Researcher: The target is a response regulator from Bradyrhizobium, possibly a single domain of it: MTLSIFLVEDEAVIRMMIADMVESLGHQIAAEAGDIDPALELARSAAFDFAIIDMNLHGLMSFPIADAIAARHIPFIFASGYDSARAADRHQKVLVLQKPFTIDRLQSAIHEAVQAQRN

The starting design is a 79-residue minibinder: PSLEEMTPKERREYLEVKEFAIVAYSGLSDEELEAVDFSRIRRNFLRLSRREGVEDPEERGERLFEALKDGYREARRRR

In silico complex, binder last:
């Protein structure tokens, strides 16, 4: 199954590498954003089936973006840098994938998140 | 270009891409590794570098692509 994925990551080179991993798994990138305001606009309005959201964007937490996506009942995962990241209480069940990650781990995280939403 | 010829900023960027690639390609089968589309990856690095308006986008794009290939080769060696 090919998913249409919204990707939010503030480091352009890392965003491109994650996008390539997504495409290598047979999915498509529907939209990309590197900053909170454009990401929030796309989270509310863009068409996508899944999202990968960096937990920290330029030092700000991305929870408002996650809130918008969750309100649409679209599955998603968080990506997190080296520092331990804590999801807000309202997102505690969302998978957090620590960067850098393997292509296999990304595939498993996407599958698990999609399955959790269906159940 | 070699790490010695890079500025400190270029070297940090190179190593960041290389380390990400080592992890990204770890755990893939021989068949999956052989299916990696390096032509698409190279085009994407060149496209990224042009969009960011850097002084020498071709050189930066090639440098980032070499960093990715370095990581890929290292991931293969570690199997």
């Amino acid at each position: 199954m090919t998913l249409s994925i919204f990707l939010v990551e503030d480091e352009a080179v890392i965003r491109m590498m994650i996008a390539d991993m997504v495409e290598s798994l047979g999915h498509q990138i529907a939209a990309e954003a590197g900053d909170i305001d454009p990401a929030l606009e796309l989270a509310r309005s863009a068409a996508f089936d899944f999202a990968i959201i960096d937990m920290n964007l330029h030092g700000l937490m991305s929870f408002p973006i996650a809130d918008a996506i969750a309100a649409r009942h679209i599955p998603f995962i968080f990506a997190s840098g080296y520092d331990s990241a804590r999801a807000a209480d309202r997102h505690q069940k969302v998978l957090v994938l620590q960067k850098p990650f393997t292509i296999d781990r990304l595939q498993s995280a996407i599958h698990e998140a999609v399955q959790a939403q269906r159940n | 270009p070699s790490l010695e010829e890079m500025t400190p900023k270029e070297r940090r960027e190179y190593l960041e891409v290389k380390e990400f690639a080592i992890v990204a390609y770890s755990g893939l089968s021989d068949e999956e590794l052989e299916a990696v589309d390096f032509s698409r990856i190279r085009r994407n690095f060149l496209r990224l570098s042009r969009r960011e308006g850097v002084e020498d986008p071709e050189e930066r794009g090639e440098r980032l692509f070499e960093a990715l290939k370095d990581g890929y080769r290292e991931a293969r060696r570690r199997r």

How does it sit?

Modeller: Every structure and outcome here is computed, with no experimental confirmation. Residues are the binder's unless I say target. On helix 1, F20 rests against target I14, M17, I18, M21 and P100, while A24 makes a backbone hydrogen bond with target I103. Helix 3 lies along target A12, V13, M16 and D20, with R40 forming a salt bridge to that aspartate. Each trial modifies the best design so far, the template.

Researcher: How do K9E and L48M change binding?

Modeller: They boost predicted binding, and both enter the template. Position 9, on helix 1, makes no lasting target contact either way. On helix 3, M48 keeps the leucine's contacts with target A12 and V13 and adds target M16. The longer, flexible side chain may suit that nonpolar patch, though neither replacement is tested alone.

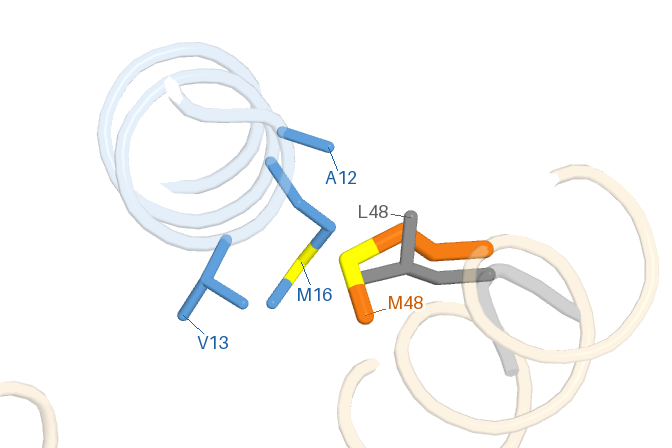
L48M beside target A12, V13 and M16, with the old side chain gray, the new one orange and the target's residues blue. Throughout, dashed lines are the polar contacts of just the one model drawn; a bond that most other predictions lack is treated as absent in the text.

Researcher: Is E16H with A24S an upgrade?

Modeller: No, it's a large predicted downgrade. H16 still touches target I14 and removes a negative charge near target E11. S24 stays against target M21, but the backbone bond to target I103 disappears, as does F20's contact with target M21. Serine's hydroxyl may fit poorly in this close, nonpolar spot.

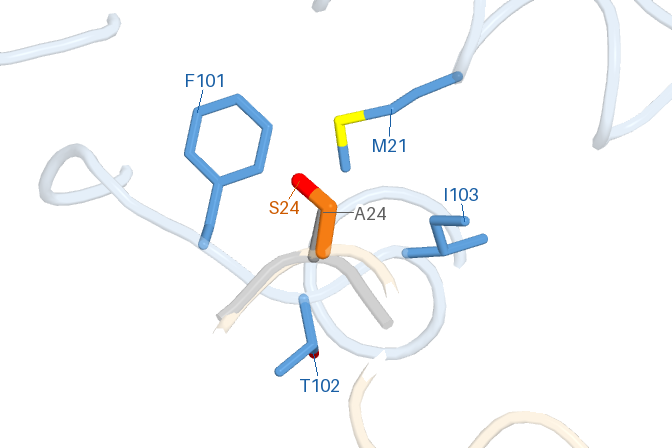
A24S with target M21, F101, T102 and I103.

Researcher: Are E16R and V23E bad news for binding?

Modeller: Yes, the prediction is worse. R16 turns the repulsion with target E11 into a salt bridge, which looks helpful. On the same helix, however, E23 takes over valine's place against target P100 and F101. I suspect that a charge on that nonpolar surface costs more than the bridge returns.

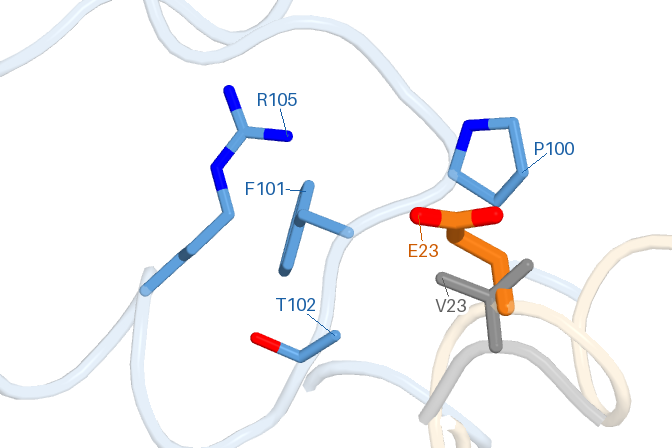
V23E with target P100, F101, T102 and R105.

Researcher: What do A24L and R51E do?

Modeller: They sharply erode predicted binding, and the binder can no longer be placed reliably. R51, on helix 3, only grazes target E32 in the template, whereas A24 sits close enough to bond with the target's backbone. Leucine might push the chains apart, but there are no dependable new contacts to check.

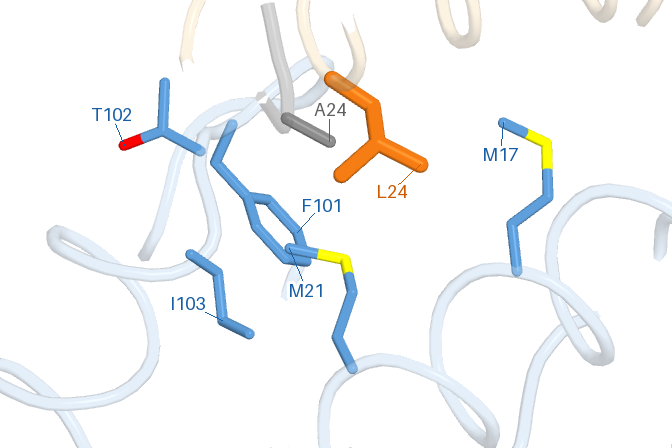
A24L with target M17, M21, F101, T102 and I103.

Researcher: Do A21I and R60W improve on the template?

Modeller: Yes, they're a predicted upgrade, and both carry forward. On helix 4, R60 hardly reaches target V13, while W60 lies against target A12 and M16, a plausible home for a broad aromatic ring. On helix 1, A21 brushes target M17, and I21 has no consistent partner. Elsewhere, M48 gives up target A12 and V13, and salt bridges form from R47 to target E23 and from E52 to target R15. The gain may reflect this whole rearrangement.

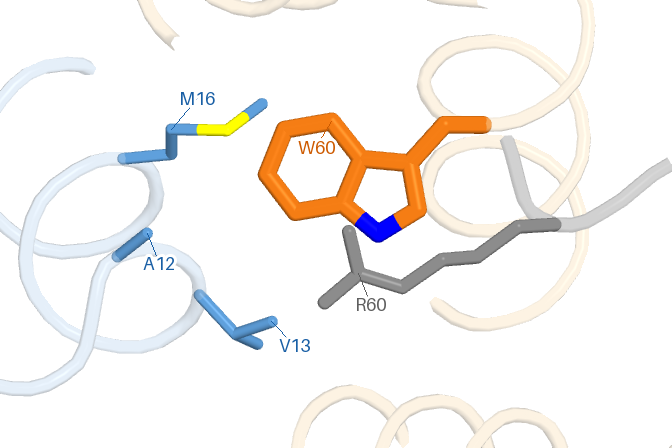
R60W with target A12, V13 and M16.

Researcher: Is R40N with I41N bad news?

Modeller: Yes, binding is expected to weaken. These helix 3 neighbours both meet target D20, R40 through a salt bridge and I41 through packing. N40 loses steady contact, while N41 hydrogen-bonds to the aspartate. A neutral hydrogen bond seems a poor exchange for the charge pair and packing together.

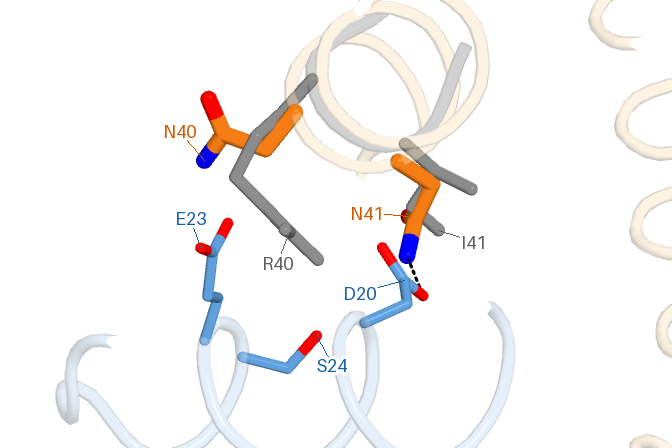
R40N and I41N with target D20, E23 and S24.

Researcher: Briefly, what is the effect of E16R and L28H?

Modeller: They leave predicted binding about as it is, so the template stays. R16 again bridges to target E11, and H28, in the loop after helix 1, touches target I103 as leucine does. Either the bridge is worth little or histidine offsets it. This also makes V23E the likelier culprit in the earlier E16R trial.

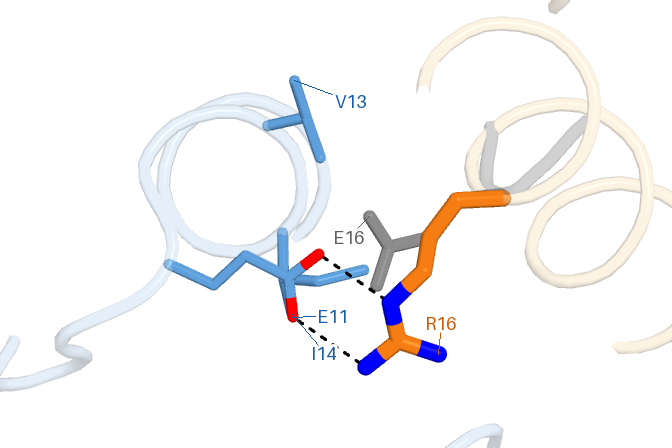
E16R with target E11, V13 and I14.

Researcher: Is E16V with A24E a step up?

Modeller: No, it's a predicted step down. V16 sheds the repulsion and meets target V13 and I14. But E24 brings its charge near target D20 and loses the backbone bond to target I103, which Y25 also stops touching. With serine, leucine and glutamate all appearing in poorer designs, position 24 seems to need something small and nonpolar.

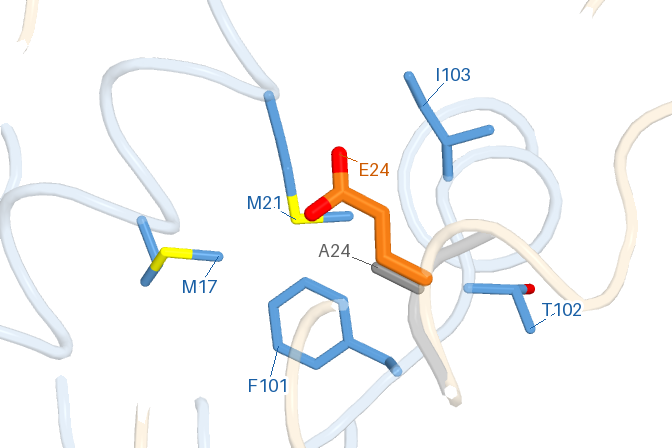
A24E with target M17, M21, F101, T102 and I103.

Researcher: Do M48F and S49A spell trouble?

Modeller: No, the prediction is neither good nor bad, and neither is kept. F48 retains target M16 and adds target A19, while L64 loses target V13. Next along helix 3, position 49 only skims target M16 as serine or alanine. The ring appears to redistribute packing without improving it.

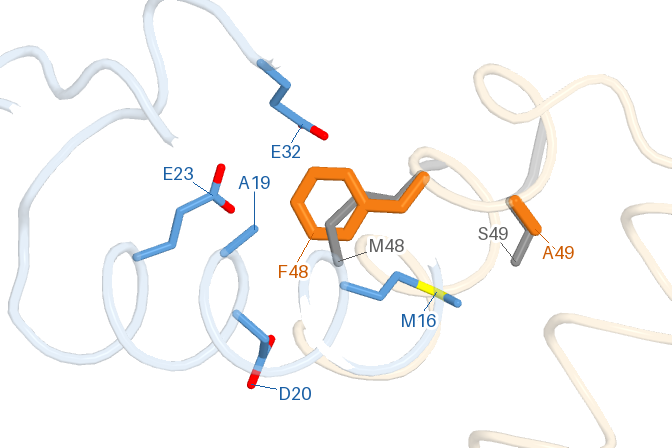
M48F and S49A with target M16, A19, D20, E23 and E32.

Researcher: How does binding respond to I21A and G27R?

Modeller: It's predicted to strengthen, and this becomes the template. The restored A21 now nestles against target M17. In the loop, glycine scarcely reaches target T102 and D104, whereas R27 leans on that threonine. F20 also gains target I18 and K99, and the binder's E32 no longer sits near the like charge of target D104. Helix 1 may seat better, though the credit can't be divided.

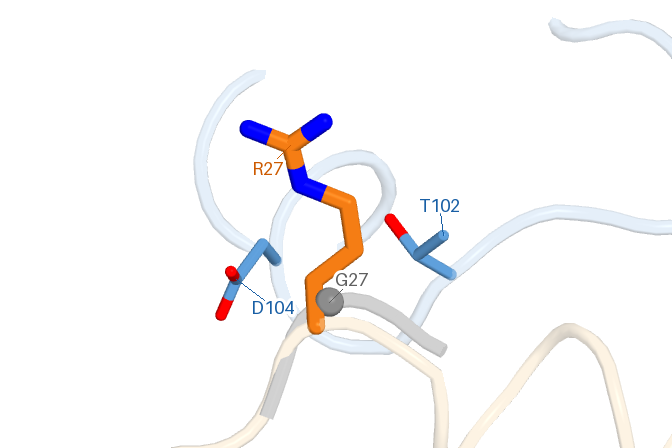
G27R with target T102 and D104.

Researcher: Would R27Y with I41N be an upgrade?

Modeller: No, it's a steep downgrade in the prediction. Y27 still touches target T102, and N41 keeps contact with target D20 while adding a hydrogen bond. Those contacts don't explain the drop. I41N has now appeared in two poorer designs, which casts suspicion on it without isolating it.

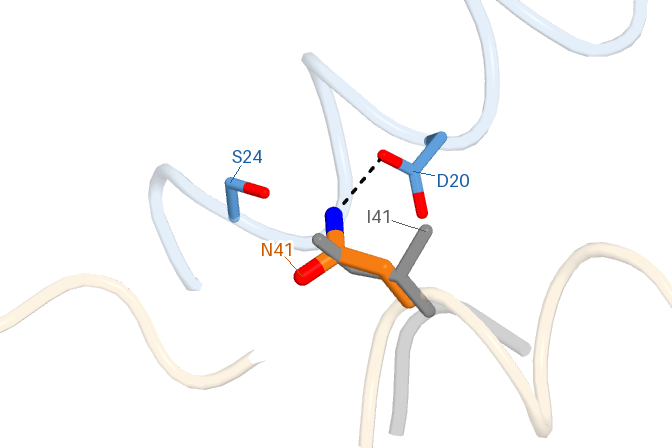
I41N with target D20 and S24.

Researcher: Are A21L and E52P bad news?

Modeller: Yes, very bad for predicted binding, and no trustworthy arrangement emerges. In the template, A21 lies against target M17 and E52 pairs with target R15. Proline removes that charge and could distort helix 3. Leucine might crowd position 21, but an earlier template accommodates isoleucine there, so bulk alone is a weak explanation.

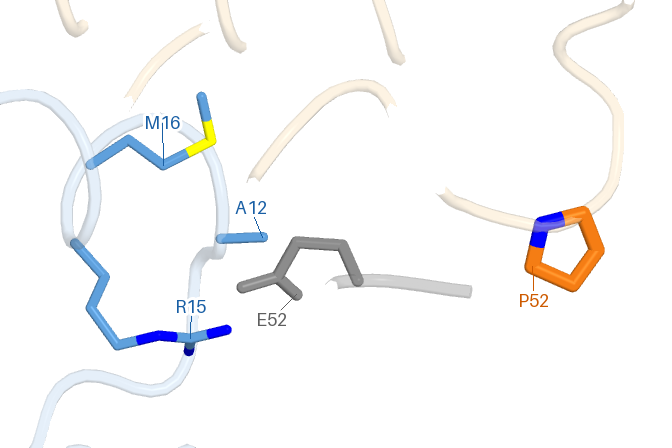
E52P laid onto the template's pose, with target A12, R15 and M16.

Researcher: What happens with E13Y and F20E?

Modeller: Predicted binding falls heavily, leaving the binder's position uncertain. In the template, E13 on helix 1 touches only target V13, while F20 is surrounded by target I14, M17, I18, M21, K99, P100 and F101. Glutamate would put a charge in that largely hydrophobic pocket, which is probably the greater harm.

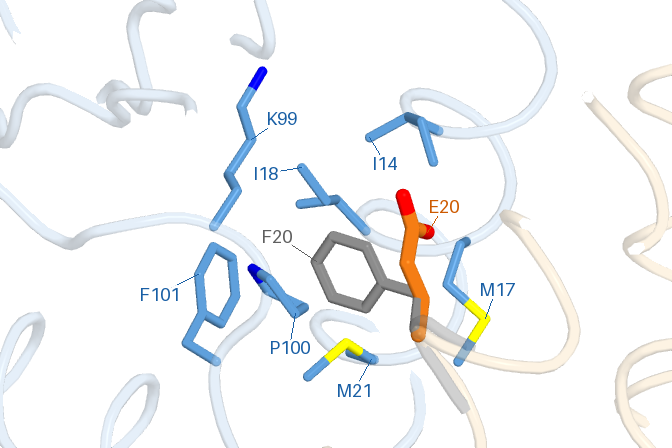
F20E laid onto the template's pose, with target I14, M17, I18, M21 and P100.

Researcher: Is Y25F with L64F an improvement?

Modeller: No, it's a major computed downgrade, with no dependable docking. The template's Y25 meets target I103, and L64, on helix 4, meets target V13 and M16. A rigid ring at 64 might not fit, or the tyrosine's hydroxyl might matter. This trial can't tell them apart.

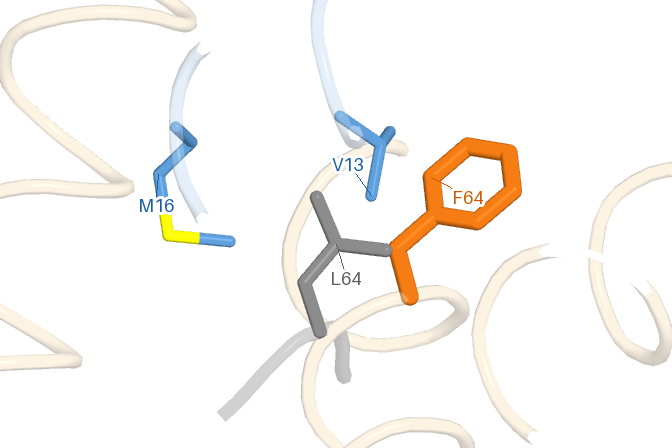
L64F with target V13 and M16.

Researcher: Do F45A and L68W hurt?

Modeller: Yes, modelled binding declines. F45, on helix 3, covers target M16, M17 and D20, while alanine barely reaches the first. On helix 4, W68 spreads from leucine's contact with target M17 to cover all three. Yet F20 loses target I18 and M21, and I41 loses target D20. Supplying the ring from another helix may unsettle the surrounding fit.

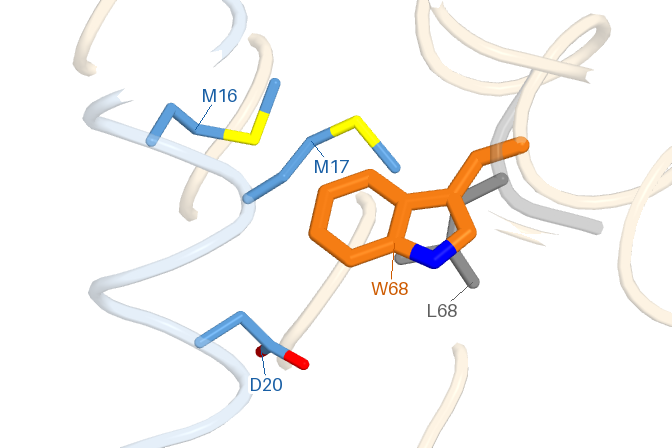
L68W with target M16, M17 and D20.

Researcher: How do F20E and I41F change binding?

Modeller: They severely erode it in the prediction, and no reliable complex forms. F20's ring is removed from its pocket, and a larger side chain replaces I41 beside target D20. Both F20E trials end this way with different partners, which points to position 20 and leaves the effect of I41F unknown.

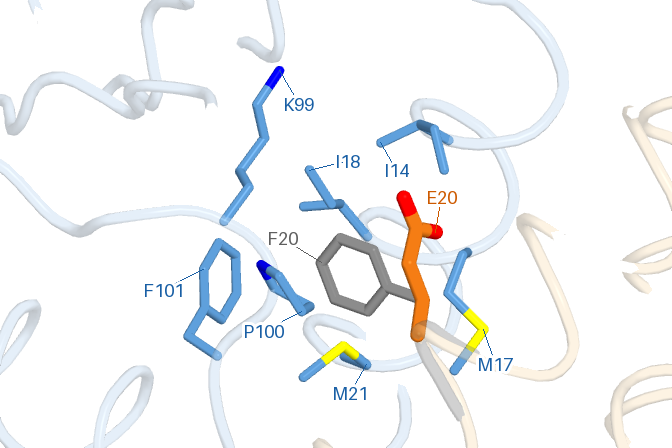
F20E laid onto the template's pose, with target I14, M17, M21, K99 and F101.

Researcher: Which design is best overall?

Modeller: The one carrying K9E, G27R, L48M and R60W: PSLEEMTPEERREYLEVKEFAIVAYSRLSDEELEAVDFSRIRRNFLRMSRREGVEDPEEWGERLFEALKDGYREARRRR

Its interface is confidently modelled, and its predicted binding is far better than the starting design's.

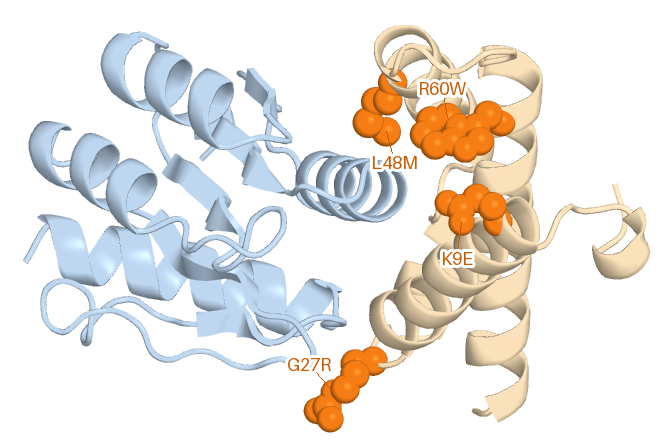
The final complex, with the target pale blue, the binder pale orange and the side chains that differ from the start as orange spheres.

Researcher: What does this target want from a binder?

Modeller: Since the replacements come in pairs, individual preferences are inferences. The predictions favor an aromatic F20 in the pocket between the target's I14–M21 helix and K99–F101 loop, a nonpolar V23 beside it, and a small A24 that preserves the backbone bond to target I103. They also favor A21 together with R27, which reaches target T102.

Across target A12, V13, M16 and M17, they favor hydrophobic cover from F45, W60, L64 and L68, with methionine or phenylalanine at 48. Alongside that patch, the best design keeps I41 and pairs R40, R47 and E52 with target D20, E23 and R15 respectively.

They disfavor negative charge at 20, 23 or 24, enlarging A24, asparagine at 40 or 41, proline at 52, and moving the ring from 45 to 68. An added salt bridge or hydrogen bond does not by itself promise better predicted binding.